# Refining a minibinder against a RimI-like acetylase

The starting design is a 66-residue, three-helix minibinder set against a ribosomal protein S18 acetylase RimI-like enzyme.

Target sequence: MSELTFKIAERKDSRLILEYIKKLADYEKRSDEVIATEKSIEKWIFDEKQAEVLFALEDRHIVGFALYFLSFSTYIGNVNMHLEDLFIDPEYRRRGYGKALLKELGKIVIDRDYGRFEWTCLSWNRPSIDFYLSIGAEQKDWDVFHFTGDALKDFVKE

Starting design: MTPEEFEENSRLALEQVEAFAEHRRQEGSGVLPPRDKASIRNFFVIYKDLDDAEADAAIAEGERRR

Predicted starting complex, target first:
């Protein structure tokens, strides 16, 4: 008989968090993009508290993770949860664990009295958008801009 | 996976493949890189509660229907 539970990751879990990030990247065909290290995870998640990780456990065995960070909304005057990553180990799929993990994140948002639960999606992925709308999420009109590399360096000169 | 679930997921897979392919045509190629197919697969395994084999089957059928 299986029982699904959840645990917020602790500093001692930093190596396991890195292992999950690498598994997710491999699954997404983006392994070459991973530059995170155990030390960077300790620094940014546990020292600087810029992100948090929630583990899903089946019978005390970790079977998946979610990584999210907090953003501040000046309009609401509150903190929001931004979901960045959600992953279930392949051998534990077909058990409802993806939806259960998403629901637990929603409970955290409610319990901590955060302003909203948010994430991003590729703008041309209409089937995913339709799914999010079907569960009651709202699509917003804001675009995201990235300003990096030489362009940003040139801009801040002078 | 039931026949009804397979039909629904095959239809969703076709829609996703077409949407990603259309985006890639606007970039000049129309060819889905491996990461696009991985994104489609992730939708099925996380939100439609499929296993990897079921997700792959739905995507293959969606591609066949194009």
């Amino acid at each position: 008989m299986s029982e699904l539970t959840f645990k917020i990751a602790e500093r001692k879990d930093s190596r396991l968090i890195l292992e999950y990030i690498k598994k997710l990247a491999d699954y997404e065909k983006r392994s070459d993009e991973v530059i995170a290290t155990e030390k960077s995870i300790e620094k940014w998640i546990f020292d600087e508290k810029q992100a948090e990780v929630l583990f899903a456990l089946e019978d005390r065995h970790i079977v998946g993770f979610a990584l999210y960070f907090l953003s501040f909304s000046t309009y609401i005057g509150n903190v929001n949860m931004h979901l960045e990553d959600l992953f279930i180990d392949p051998e534990y799929r077909r058990r409802g664990y993806g939806k259960a993990l998403l629901k637990e994140l929603g409970k955290i948002v409610i319990d901590r009295d955060y302003g909203r639960f948010e994430w991003t999606c590729l703008s041309w992925n209409r089937p995913s958008i339709d799914f999010y709308l079907s569960i009651g999420a709202e699509q917003k009109d804001w675009d995201v801009f990235h300003f990096t590399g030489d362009a940003l360096k040139d801009f801040v000169k002078e | 996976m039931t026949p009804e679930e397979f039909e629904e997921n095959s239809r969703l897979a076709l829609e996703q493949v077409e949407a990603f392919a259309e985006h890639r045509r606007q970039e000049g190629s129309g060819v889905l890189p491996p990461r696009d197919k991985a994104s489609i697969r992730n939708f099925f395994v996380i939100y439609k509660d499929l296993d990897d084999a079921e997700a792959d089957a739905a995507i293959a059928e969606g591609e066949r229907r194009r």

The binder's first helix lays Q16, F20 and H23 against the target stretch from L122 to P127. Its second helix runs past target Y27, E28 and K29 and brings F43, I46 and Y47 onto a hydrophobic surface that includes target L86, F131 and Y132. The following loop and third helix present acidic side chains around target R93 and R94.

All structures and effects on binding here are computational predictions, not measurements.

## 1. E15Y

Compared with the starting design, the E15Y variant is predicted to bind about equally well. In helix 1, the glutamate only grazes target P127, whereas tyrosine lies against target R126 and P127 and hydrogen-bonds to D130. The added contacts bring no clear benefit, so the starting sequence remains the working design.

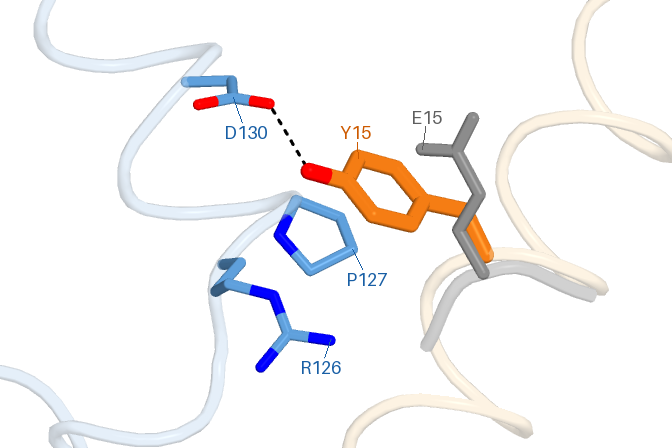
E15Y beside target R126, P127 and D130, with the old side chain gray, the new one orange and target residues blue. The close-ups each come from a single predicted structure, whose polar contacts are dashed; the text follows the consensus of the predictions, so the two can differ.

## 2. R41H

R41H yields a binder predicted to match the working design, and is not kept. Both side chains rest on target Y27 from helix 2. Histidine adds a hydrogen bond to that tyrosine, as does the backbone of binder N42, while binder E5 loses its salt bridge to target R94.

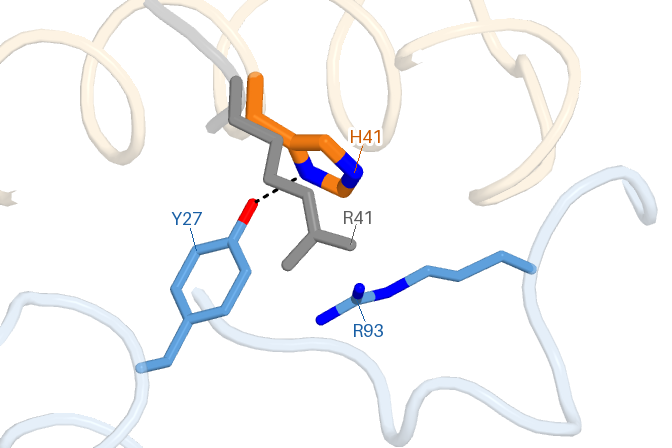
R41H with target Y27 and R93.

## 3. E5N/E54K

For the E5N/E54K variant, predicted binding strength shrinks. Both glutamates form salt bridges with target R94, and the mutant cannot be placed reliably on the target. Putting lysine near that arginine may cause repulsion, though this design does not separate the two mutations.

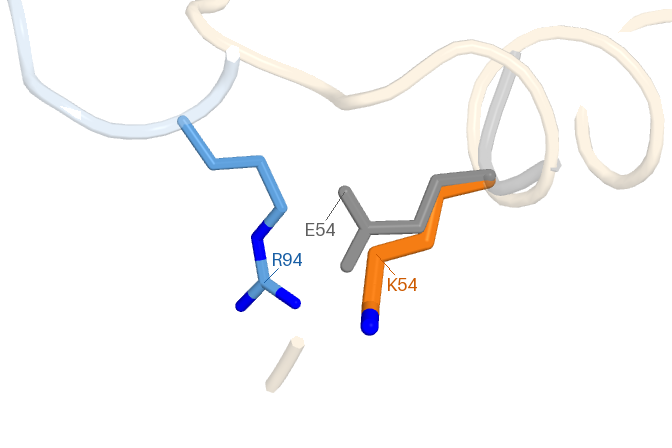
E54K with target R94.

## 4. E5Q

Consider E5Q, which is expected to leave binding about the same. Glutamine gives up the salt bridge to target R94 and finds no lasting partner, while binder D51 comes against that arginine. The bridge from position 5 thus seems dispensable, which casts suspicion on E54K in the previous design. The working design keeps E5.

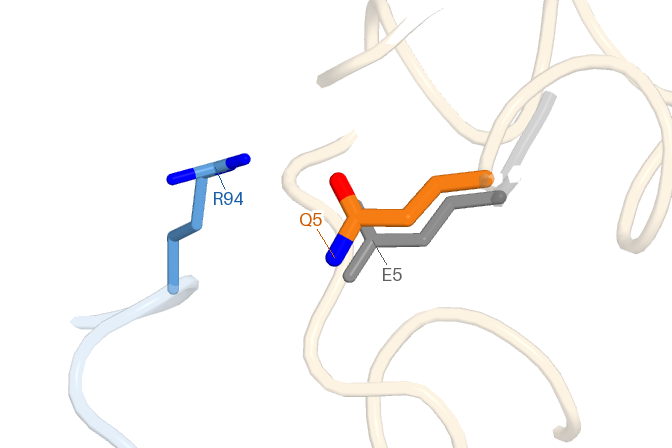
E5Q with target R94.

## 5. E15M/A19L/H23R

Set against the working design, E15M/A19L/H23R is predicted to bind worse. Beforehand, binder E15 and A19 lightly touch target P127 and W124 respectively, and binder H23 leans on that same tryptophan. The mutant has no dependable modelled placement, so contacts cannot explain the loss.

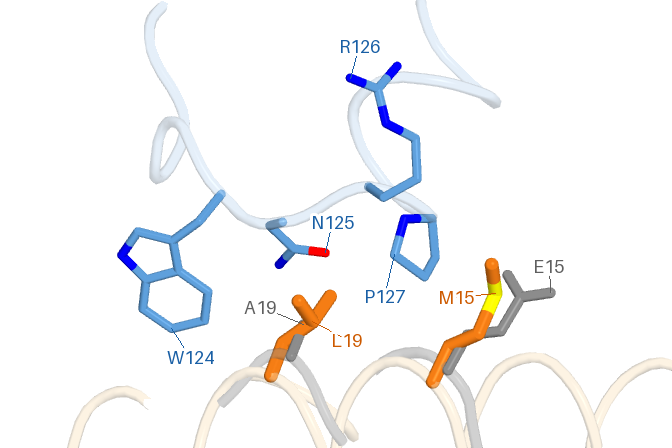
A19L and E15M with target W124, N125, R126 and P127.

## 6. Q16F

Q16F yields a far tighter binder in the prediction. Glutamine contacts only target P127, while phenylalanine spreads across target N125, P127 and S128. Aromatic rings pack well against proline and shed water more easily than amides do, which probably explains the gain. It comes even though binder E15 now sits near the like charge of target D130. This becomes the working design.

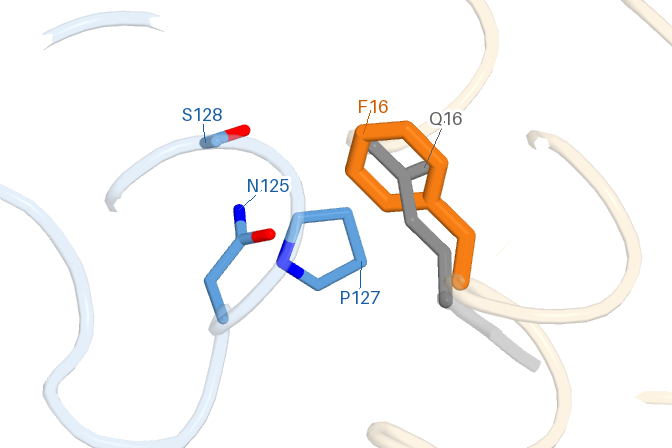
Q16F with target N125, P127 and S128.

## 7. F20L/P34V

For F20L/P34V, computed binding strength falls sharply. Binder F20 covers target W124 and N125, but leucine reaches only the tryptophan. Valine at 34 meets target K29 more fully than proline does, and binder D52 loses its hydrogen bond to target Y27. Reduced aromatic packing is a plausible cause, but P34V may share the blame.

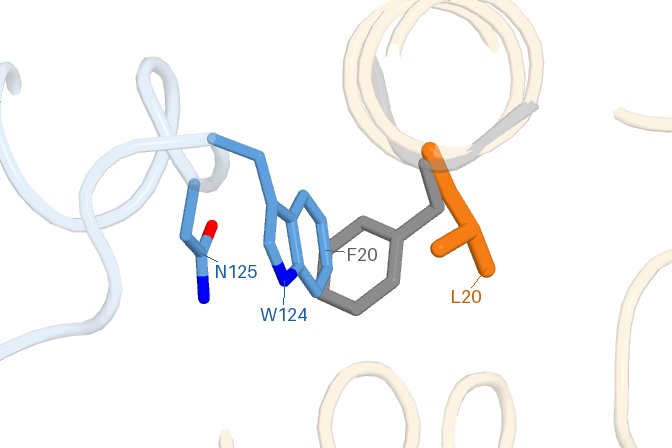
F20L with target W124 and N125.

## 8. F16H/H23G

Consider F16H/H23G, which is predicted to worsen binding. Histidine at 16 stays on target P127 and hydrogen-bonds to S128 but leaves N125. Glycine at 23 hardly reaches target W124. New contacts from binder A19 to target P127 and binder R24 to target W124 apparently fail to compensate.

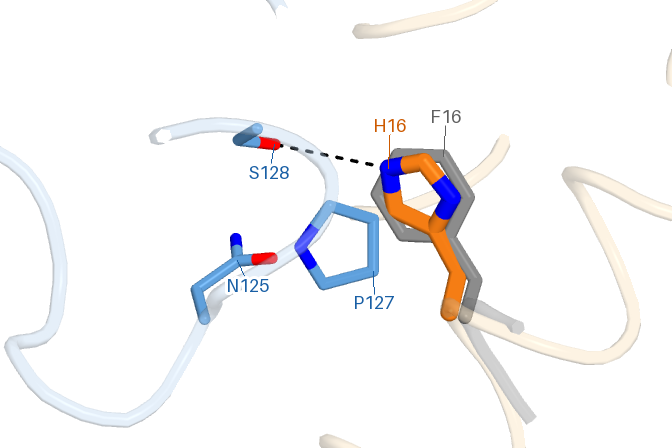
F16H with target N125, P127 and S128.

## 9. E15Y/E54D

Compared with the working design, E15Y/E54D is predicted to bind better. Tyrosine replaces the like-charge pairing with target D130 by a hydrogen bond, and lies along target R126, P127 and D130. In helix 3, the shorter aspartate retains the salt bridge to target R94 but no longer packs against it.

E15Y alone makes little difference in design 1, so it may help only once F16 is present and there is repulsion to relieve. E54D could also contribute. Both are carried forward.

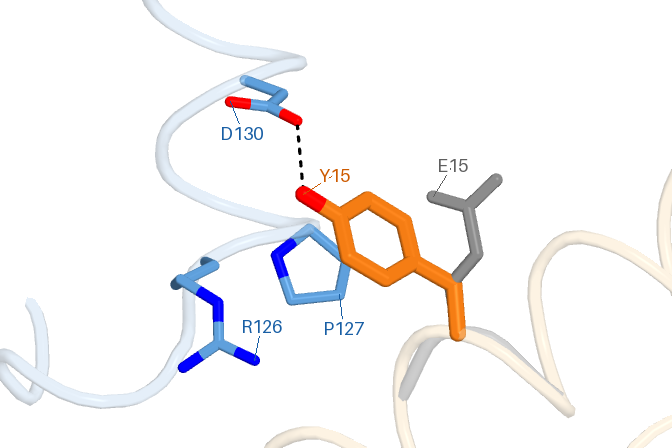
E15Y with target R126, P127 and D130.

## 10. K48A

K48A yields a binder modelled as equivalent to the working design. Neither lysine nor alanine holds a consistent target contact from this helix 2 position, which fits the outcome. The lysine stays.

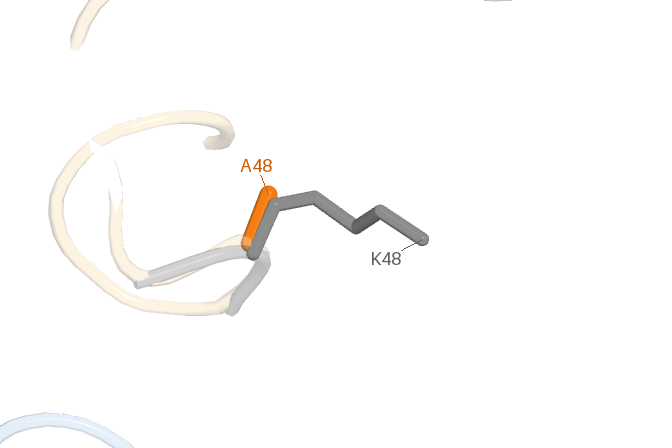
K48A, with no target residue near enough to draw.

## 11. V45E/D51P

For V45E/D51P, predicted binding strength drops steeply. Binder V45 sits against target Y27 and R93. Glutamate trades the tyrosine for target I88 and hydrogen-bonds to the backbone of target R94 and G98. Loop position 51 touches target R94 either way. Burying a charge may cost more than the new bonds repay, or proline may strain the loop.

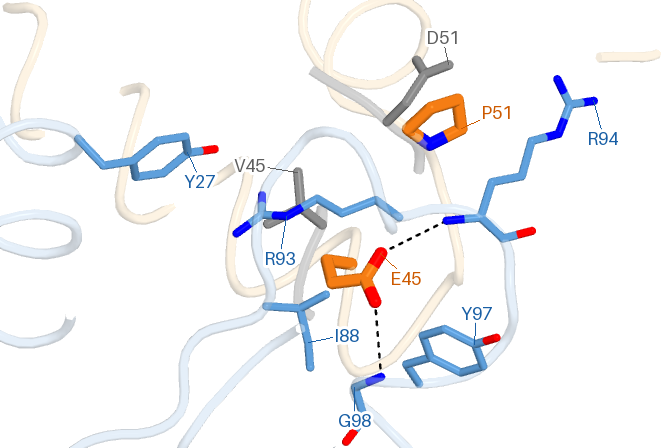
V45E and D51P with target Y27, I88, R93, R94, Y97 and G98.

## 12. K37Y/N42W/D54E

Consider K37Y/N42W/D54E, which is expected to improve binding. Asparagine at 42 contacts target Y27, and the larger tryptophan spans target Y27 and L86. Restoring glutamate at 54 recovers packing against target R94 alongside the salt bridge. Position 37 has no stable target contact before or after. The added hydrophobic coverage is an attractive explanation, but no mutation is isolated. All three enter the working design.

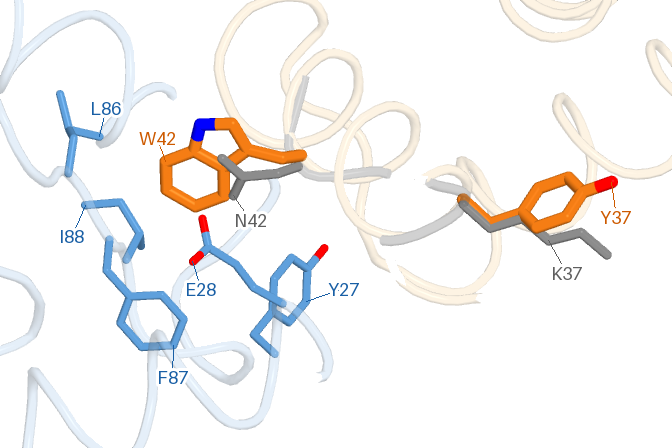
N42W and K37Y with target Y27, E28, L86, F87 and I88.

## 13. F43M/V45E

Against the working design, F43M/V45E is predicted to bind far worse. Binder F43 normally rests on target S128 and F131, and binder V45 on target R93. No trustworthy bound arrangement emerges for the mutant. V45E now features in two large losses, which suggests a poor site for an acid, though removing the ring at 43 could matter too.

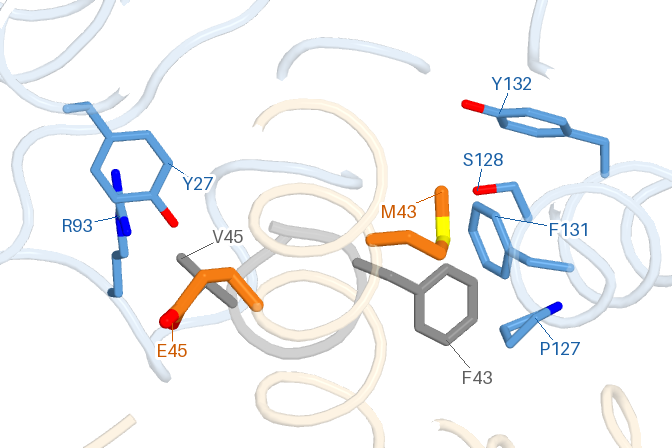
F43M and V45E with target Y27, R93, P127, S128, F131 and Y132.

## 14. F20S/D49Q

F20S/D49Q yields a far looser binder in the prediction. Serine at 20 keeps target W124 but loses N125. Binder D49 engages target R94 and hydrogen-bonds to the backbone of target R95 and G96, whereas glutamine holds only G96. A carboxylate suits a run of backbone NH groups, so either its loss or that of the aromatic ring could be costly.

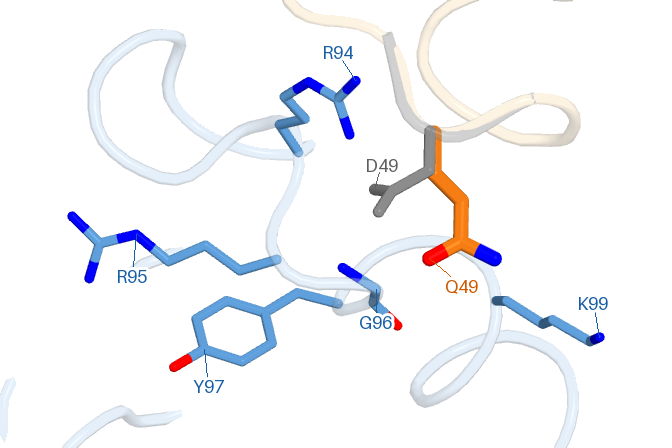
D49Q with target R94, R95, G96, Y97 and K99.

## 15. F20I/A38L/I46Y

For F20I/A38L/I46Y, modelled binding strength shrinks greatly. Isoleucine at 20 loses target N125, and leucine at 38 stays on target E28. Tyrosine at 46 keeps target L86 and G98, adds F87 and I88, and hydrogen-bonds to target R93 and the I88 backbone. However, binder Y15, W42 and D49 each lose an interaction, suggesting that the new side chains unsettle the wider fit.

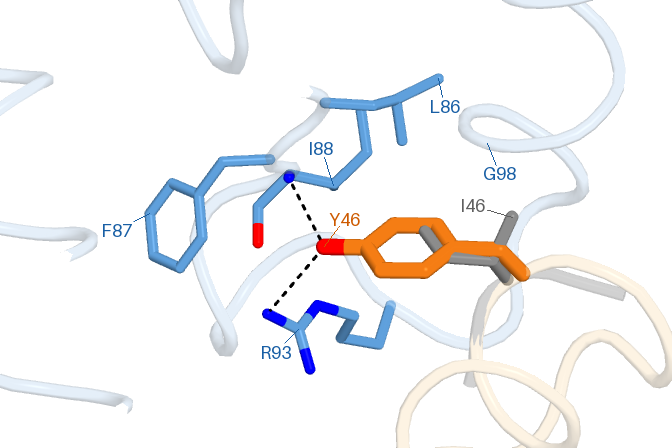
I46Y with target L86, F87, I88, R93 and G98.

## 16. F16H

Consider F16H alone, which is predicted to weaken binding greatly. Both rings contact target P127, so the local contacts explain little. Elsewhere, binder F20 gains target L122, and binder D52 loses its hydrogen bond to target Y27. Since glutamine and histidine both trail phenylalanine, this position probably prefers a nonpolar face.

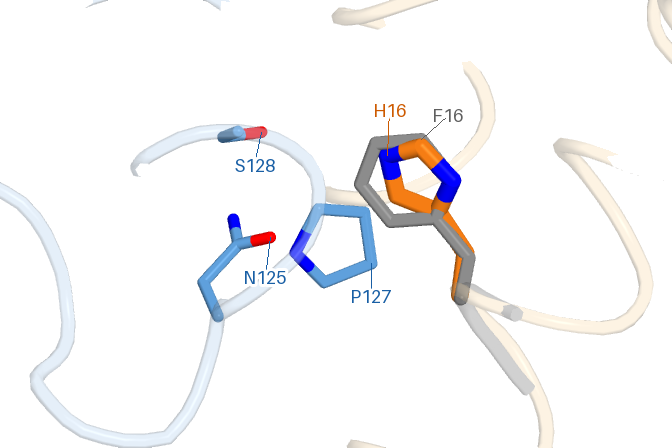
F16H with target N125, P127 and S128.

## 17. P34Y

Compared with the working design, P34Y is predicted to bind worse. Proline, early in helix 2, touches target K29. Tyrosine reaches target E28 as well, but binder W42 comes off target Y27. The replacement may shift how the helix sits.

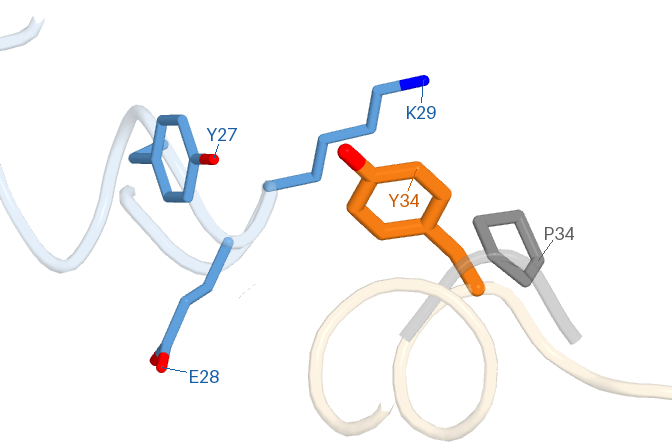
P34Y with target Y27, E28 and K29.

## 18. A38L

A38L alone yields a binder predicted to be far looser. Alanine and leucine both contact target E28. Binder R41 gains a hydrogen bond to target Y27, but binder W42 leaves that tyrosine and binder D51 leaves target R94. Leucine probably takes more room than this spot allows, which may also contribute to the loss in design 15.

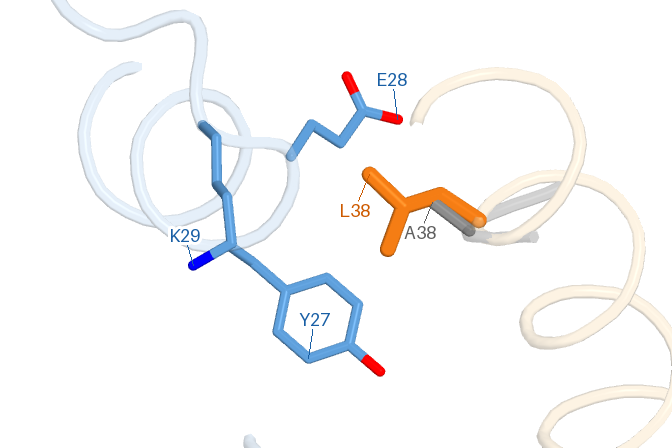
A38L with target Y27, E28 and K29.

## The resulting design

The best overall is design 12, which differs from the start by E15Y/Q16F/K37Y/N42W. It is predicted to bind far better than the starting design, with a confidently modelled interface.

Final sequence: MTPEEFEENSRLALYFVEAFAEHRRQEGSGVLPPRDYASIRWFFVIYKDLDDAEADAAIAEGERRR

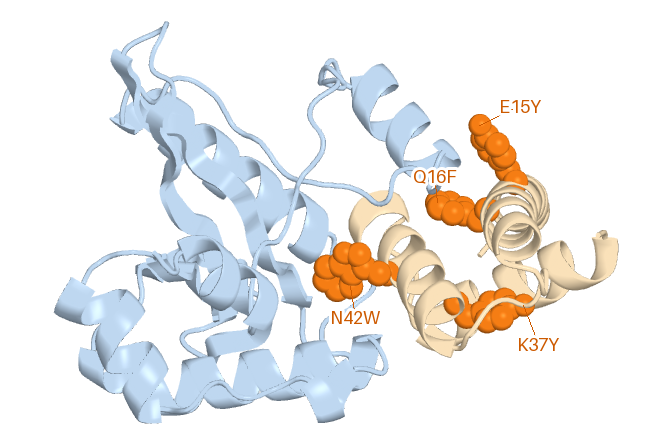
The final complex, with the target pale blue, the binder pale orange and side chains that differ from the start as orange spheres.

## What this target wants from a binder

Along binder helix 1, the predictions favor aromatic side chains facing the target from W124 to D130. The clearest case is phenylalanine at 16, over target P127. Tyrosine at 15 and phenylalanine at 20 also appear suitable, though their support comes from combined mutations.

Along helix 2, they favor alanine at 38 and proline at 34, compact residues beside target E28 and K29. The best design follows these with hydrophobic W42, F43, V45, I46 and Y47, whose individual contributions are not isolated. Beyond that helix, the predictions lean toward aspartate at 49 for the backbone of target R95 and G96, and an acid at 54 for target R94. Binder positions 5, 41 and 48 tolerate the substitutions tried.

The predictions argue against polar residues at binder position 16, bulk at 34 or 38 and, less certainly, glutamate at 45 or lysine at 54. They also warn against adding local contacts at the expense of the fit elsewhere.